# Fitting a minibinder to an Armillaria protein

The starting design is an 87-residue minibinder with three helices, modelled against a NACHT-NTPase and P-loop NTPases N-terminal domain-containing protein from Armillaria.

Target sequence: MLVLNASLQVASLVEASNIPYVEKLAKVSVAVIELLEKKAKNKEDVKELCESITNTVDVIKALVSMHGEQGAAYFKDICTEMERYLTGIADNLKDA

Starting design: VREKFEKILEVIERRLEEAEENGDERRERQLEDLRRLAREFLRLFDRFEDRIEEGDDDDVEEILRLIIEVFEALQKFAKALLSFVLN

The predicted pose of the binder on its target:
Amino acid sequence: MLVLNASLQVASLVEASNIPYVEKLAKVSVAVIELLEKKAKNKEDVKELCESITNTVDVIKALVSMHGEQGAAYFKDICTEMERYLTGIADNLKDA
Amino acid sequence: VREKFEKILEVIERRLEEAEENGDERRERQLEDLRRLAREFLRLFDRFEDRIEEGDDDDVEEILRLIIEVFEALQKFAKALLSFVLN
């Protein structure tokens, strides 16, 4: 179950993160992945999404670890906006 | 996000001018890459935003592909920024 395994990797990153906006983005991303797994025909793209989210979270955590939140401040707004849109996507997918 | 990324682009462009004046070709190349990645992310994020606001399209495969592209563009920009900031 490649998608399940990738979802566990994202969930593990959420648990290891002390960065609230990254944690929130990762949580909604997992919800979207689970809905997309049910509805998407292309399971390889779902796997690619899981990997891309994991790598993005890792890099943002590295930026904050090395340079503090001030050095990574632009990503707070990006993550918050992405969380808002992913929440809307999750809601739309539930209605379908 | 759009407004904040436009400010990032202004900073990148100013730093690129400084690198060109100083003849610092390595920094110039790094800043050109960073500018390209920032512009690509903004373009994809705008397309993603427009697609979600349209509302009537329930093509799951297109939405999935757009999310992938946005995250990959963000990842590439963040990686480039990590390398630049470390110096």

The binder's third helix makes most of the contacts, laying hydrophobic side chains along the target's helices from L49 to F75. The second helix covers target Y85 and I89, and the first reaches target Y74, D77 and I78. All structures and binding effects here are computed estimates, not measurements.

## E53D, V60I and E72G

Do these substitutions make a better binder than the starting design? No, a poorer one is predicted.

Binder residue 53 loses its light touch on target Y85, while residue 60 still meets target K39 and A40. Glycine at 72 removes a negative charge near target E48, but loses a backbone hydrogen bond to target S52 and may loosen the third helix. The start remains the running best.

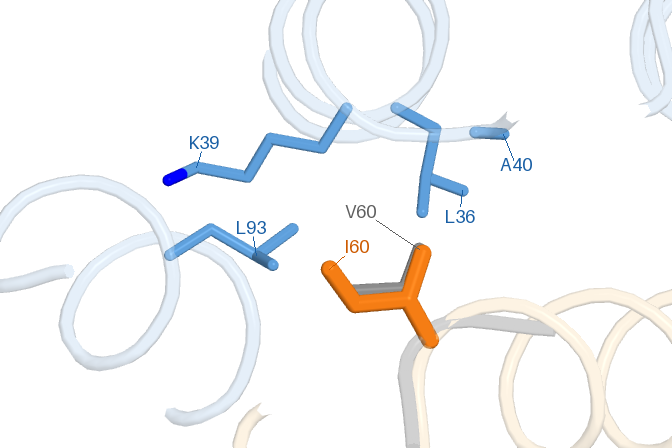
V60I beside target L36, K39, A40 and L93, with the old side chain gray, the new one orange and the target's residues blue. Dashes in these pictures mark polar contacts in a single prediction; the text goes by what most predictions agree on, which may be fewer bonds.

## L64A, I67F and K79V

True or false: these substitutions would boost affinity. False; predicted affinity falls sharply, and no reliable binding arrangement emerges.

In the running best, binder L64 rests on target D45, V46 and L49, binder I67 on target L49, L86 and I89, and binder K79 on target V59. Alanine may leave a hollow and phenylalanine may crowd its neighbors, but the effects cannot be separated.

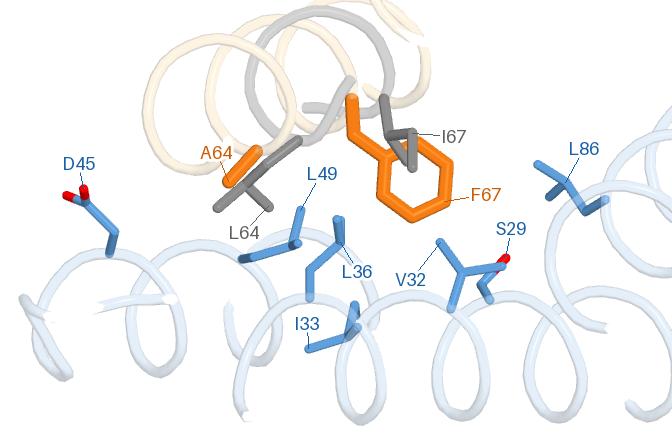
L64A and I67F near target L36, D45, L49 and L86.

## Q75W

Does Q75W leave binding unchanged? No, predicted binding goes down.

Tryptophan keeps glutamine's contacts with target N55 and T56 and reaches target V59, which binder K79 no longer touches. Binder F41 also loses target I78. The bulky ring may suit this partly polar patch poorly and shift the fit.

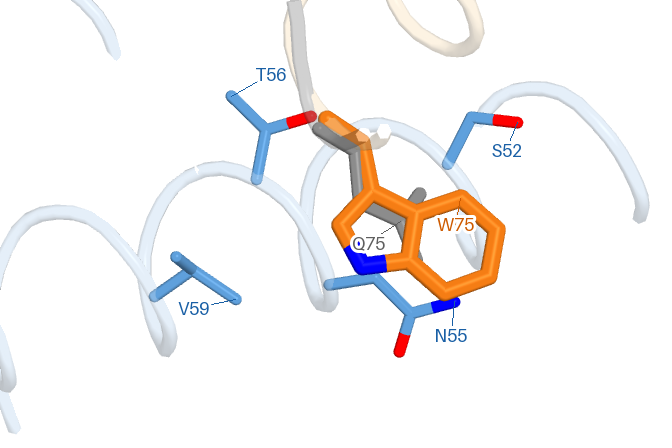
Q75W with target S52, N55, T56 and V59.

## F71H

Might F71H make a weaker binder? Yes, it is predicted to be far weaker, with no dependable placement on the target.

Binder F71 sits among target L25, I53, T56, M82 and L86. Histidine is smaller and more polar, and burying its nitrogens in this mostly oily pocket is probably costly.

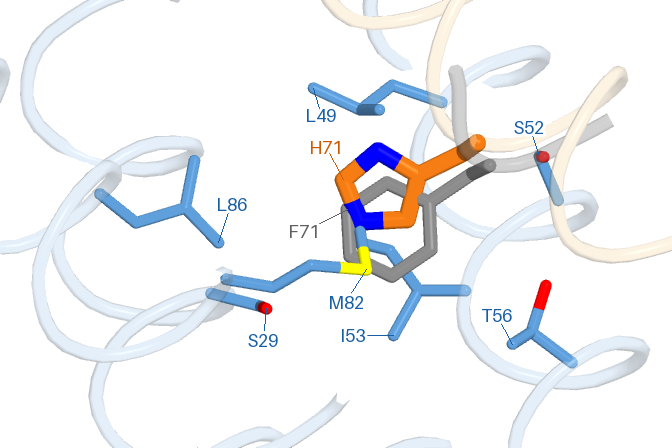
F71H among target I53, T56, M82 and L86.

## V1M and E61D

Is this design a better binder than the running best? Yes, it is predicted to be better, and both substitutions carry forward.

Methionine at the binder's tip keeps target E81 and adds I78. The shorter aspartate at 61 retains the hydrogen bond to the backbone of target K41, adds one to that of N42, and no longer lies close to the negative target D45. Either substitution could supply the gain.

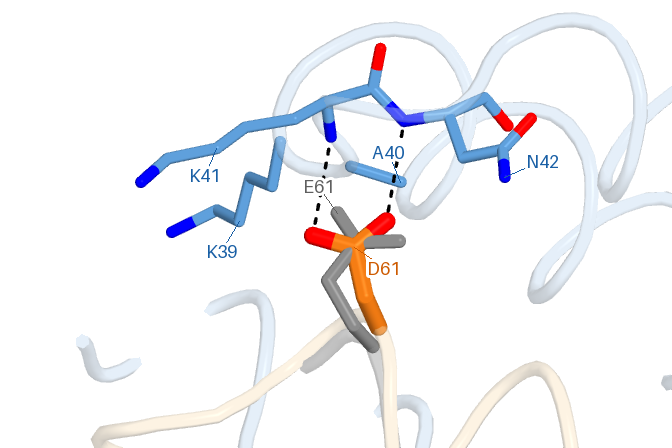
E61D beside target K39, A40, K41 and N42.

## D57L, I68L and K79Q

True or false: this trio would boost affinity. True, predicted affinity goes up, and the design becomes the running best.

Binder loop residue 57 turns a faint contact with target N92 into a backbone hydrogen bond. Leucine at 68 covers target D45, E48 and L49 as isoleucine does, and generally suits a helix better. Residue 79 now only grazes the target. Elsewhere, binder E53 gains a hydrogen bond to target Y85, though binder E49 now lies near the similarly charged target E81. No single substitution can be credited.

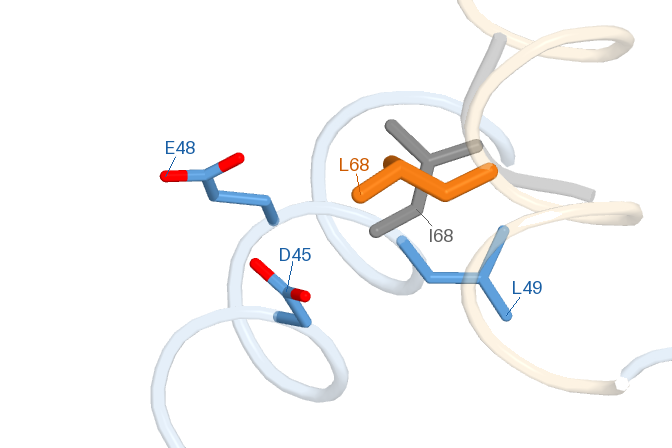
I68L against target D45, E48 and L49.

## E49Q, F77L and A78L

Do these substitutions leave binding unchanged? No, predicted binding drops steeply.

Glutamine at 49 removes the charge near target E81 and hydrogen-bonds to target Y85. However, residue 77 loses its hold on target F75. Leucine at 78 adds target I60 and L63 to alanine's V59 and F75, perhaps forcing bulk into a tight space.

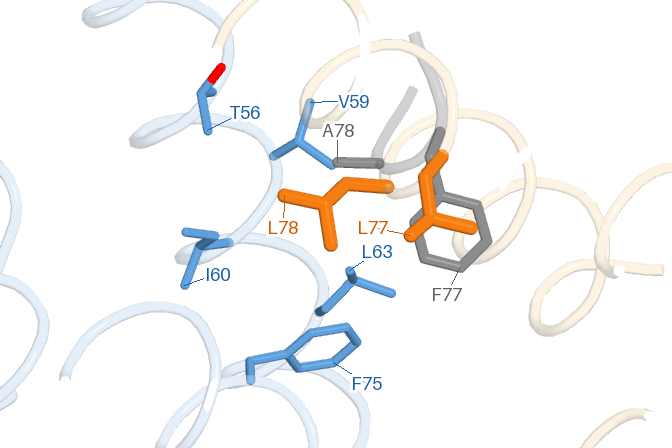
F77L and A78L near target V59, I60, L63 and F75.

## E49D, L57V and L82A

Would this design bind more weakly? Yes, weaker binding is predicted.

Aspartate at 49 hydrogen-bonds to target Y85, but binder I52 and E53 lose interactions with that ring. Valine at 57 touches target N92 without the backbone hydrogen bond. Alanine at 82 keeps target L63 but gives up V59 and A62, plausibly leaving that hydrophobic patch underfilled.

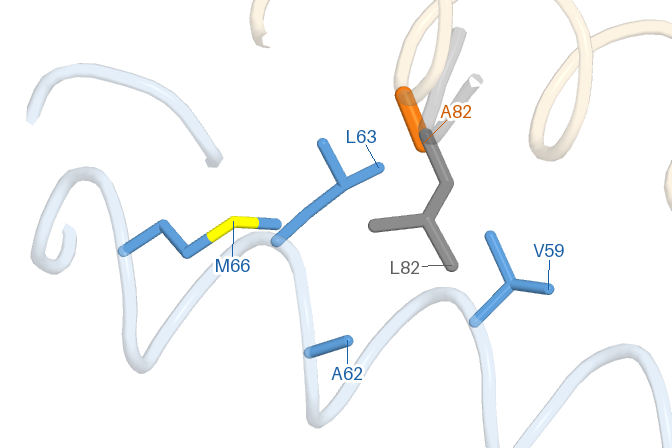
L82A facing target V59, A62, L63 and M66.

## Q75K

Is the Q75K version a better binder than the running best? No, they are predicted to be on par, and glutamine stays.

Lysine gives up glutamine's hydrogen bond to target S52 and lies along target N55 and T56. Given the tryptophan result, this position seems to accept a flexible polar chain more readily than a large ring.

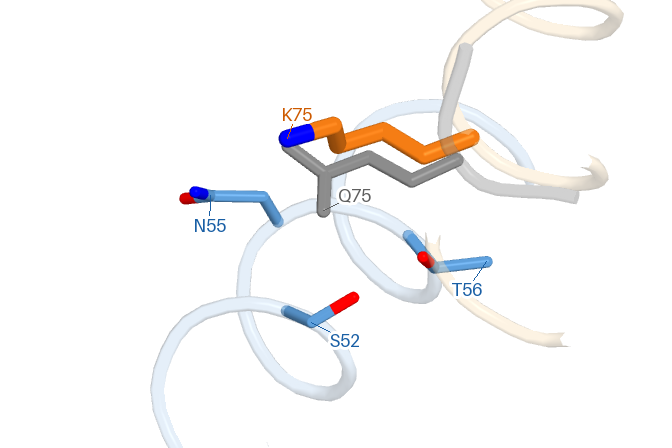
Q75K beside target S52, N55 and T56.

## F5L and L74Q

True or false: this pair would boost affinity. False; predicted affinity goes down.

Residue 5 still touches target I78. Glutamine at 74 keeps only target T56, losing leucine's contacts with target F75 and I78. A polar amide in this hydrophobic spot is the likelier cause, though it is not tested alone.

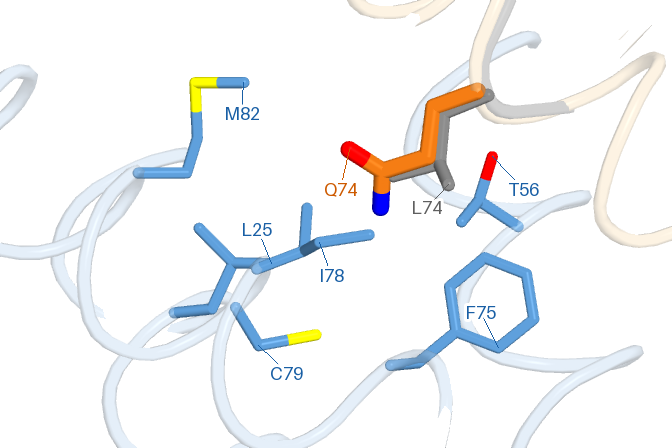
L74Q near target T56, F75, I78 and M82.

## L86V

Does L86V leave binding unchanged? Yes, predicted binding is about the same, and the running best keeps leucine.

Both side chains touch target M66. At the end of the binder's last helix, the smaller one appears sufficient.

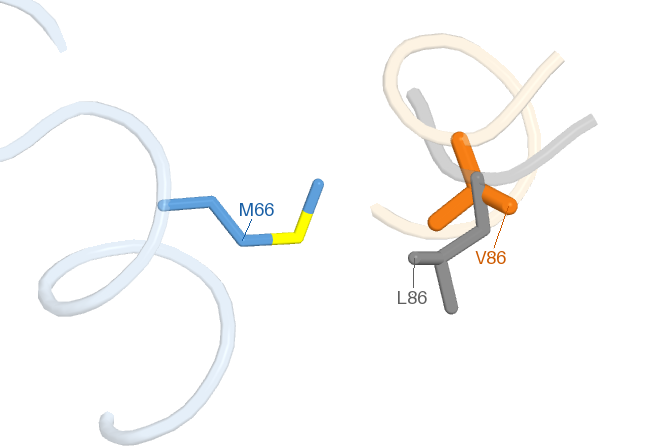
L86V next to target M66.

## F45H and L81D

Could these substitutions weaken the binder? Yes, the predicted loss is large, and the model finds no convincing complex.

Binder F45 normally covers target M82 and Y85, and binder L81 covers target L63 and F75. Both substitutions put polar groups against nonpolar surface, and burying aspartate's charge would be especially costly.

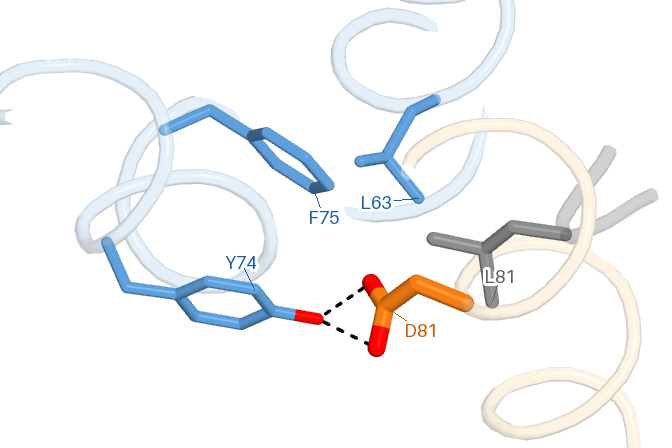
L81D near target L63, Y74 and F75.

## F48L, L68M and A78P

Does this design bind better than the running best? No, it is predicted to be far poorer, and its position on the target is uncertain.

In the running best, binder F48 meets target Y85 and I89, binder L68 meets target D45, E48 and L49, and binder A78 meets target V59 and F75. Proline lacks the backbone hydrogen a helix needs, making A78P a natural suspect, although the other substitutions may contribute.

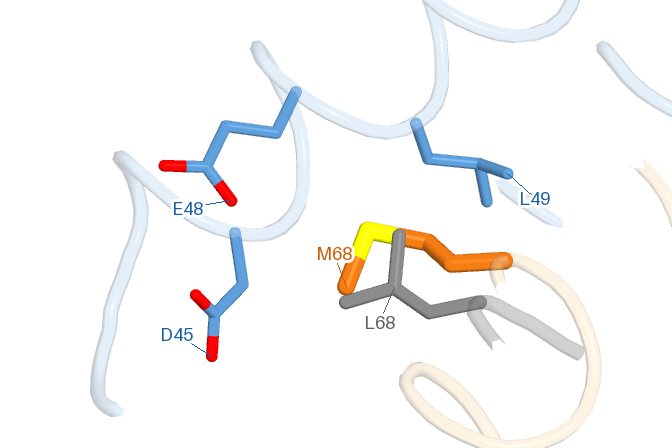
L68M by target D45, E48 and L49.

## F41M and I67F

True or false: these substitutions would boost affinity. False; predicted affinity plunges, leaving no trustworthy bound structure.

The pair replaces the binder's ring on target I78 and enlarges the side chain facing target L49, L86 and I89. Both designs containing I67F fare this way, which suggests too little room for phenylalanine, though neither isolates it.

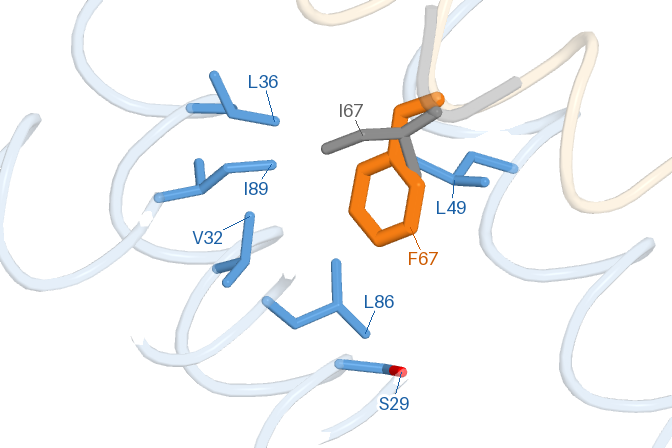
I67F among target L36, L49, L86 and I89.

## V60I

Does V60I alone leave binding unchanged? Yes, predicted binding stays level, and valine is retained.

Isoleucine keeps target K39 and A40 but loses L93. This tolerance hints that E53D or E72G explains the first design's loss, although the background has since changed.

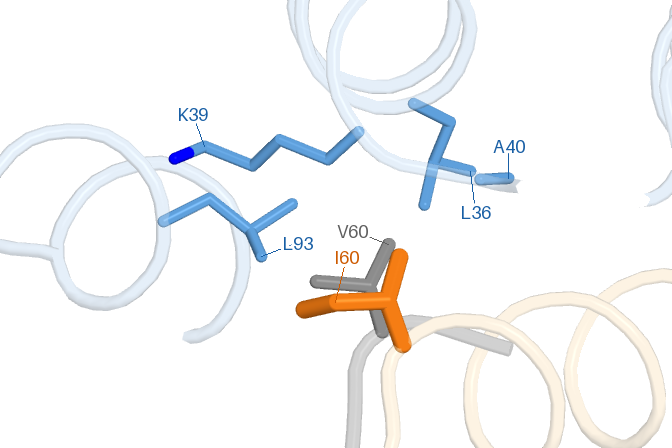
V60I with target L36, K39, A40 and L93.

## V60T, I63V and L68F

Is this version a weaker binder? Yes, it is predicted to be weaker.

Threonine at 60 trades target L93 for L36, residue 63 remains marginal, and phenylalanine at 68 trades target D45 for S52. Binder D61 also loses its contact with target A40 and its hydrogen bond to target N42, so the grip on that loop may suffer.

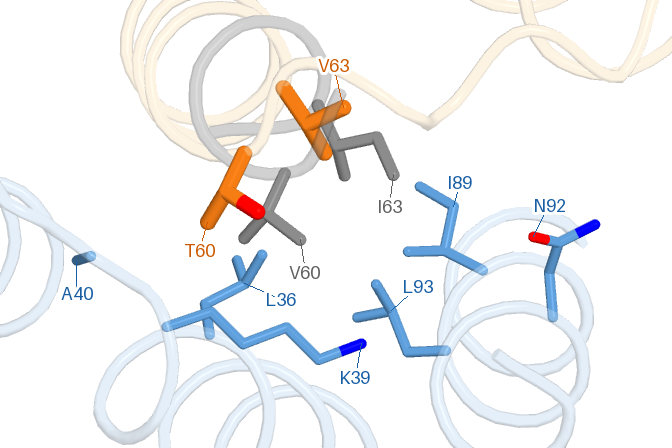
V60T and I63V near target L36, K39, A40, I89 and L93.

## E49M

Is the E49M version a better binder than the running best? Yes, it is predicted to be far better, and it carries forward.

Methionine still lies on target Y85 but removes the negative charge beside target E81, and binder K4 switches its salt bridge from target D77 to E81. Relieved repulsion and a nonpolar partner for the ring probably both help. Glutamine also removes the charge, but its accompanying substitutions may mask any benefit; aspartate retains it.

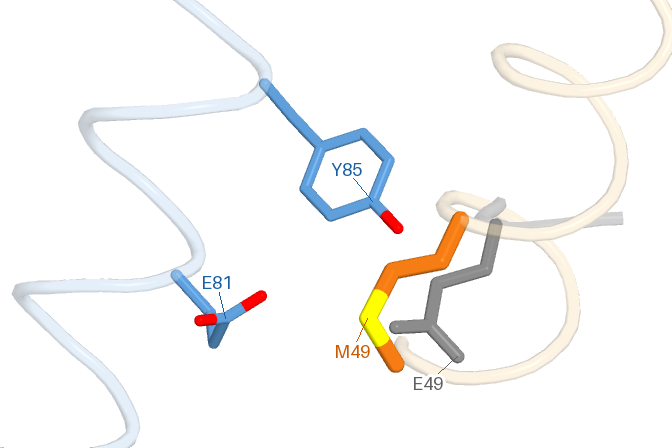
E49M beside target E81 and Y85.

## What the target wants

The best design overall carries V1M, E49M, D57L, E61D, I68L and K79Q. It is predicted to bind far better than the start, with a confidently modelled interface.

Final design: MREKFEKILEVIERRLEEAEENGDERRERQLEDLRRLAREFLRLFDRFMDRIEEGDLDDVDEILRLILEVFEALQKFAQALLSFVLN

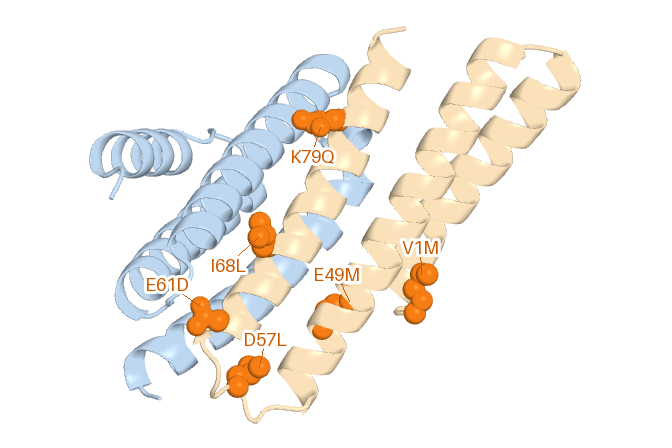
The final complex, with the target pale blue, the binder pale orange and side chains that differ from the start as orange spheres.

The predictions favor a closely fitted hydrophobic stripe along the binder's third helix. The clearest case is F71, in the pocket lined by target L49, I53, M82 and L86. Combined substitutions also support keeping aliphatic side chains at binder 64, 67, 68, 74, 81 and 82, a small residue at 78, and phenylalanines at 45, 48 and 77.

Around that stripe, they favor methionine at binder 49, against target Y85 and near E81. The short aspartate at binder 61 appears to suit the backbone of target K41 and N42. There is some latitude at binder 60 (valine or isoleucine), 75 (glutamine or lysine) and 86 (leucine or valine).

The predictions argue against polar groups in the hydrophobic stripe, a negative charge beside target E81 and tryptophan at binder 75. More tentatively, they discourage extra bulk at binder 67 or 78, and glycine or proline within the third helix.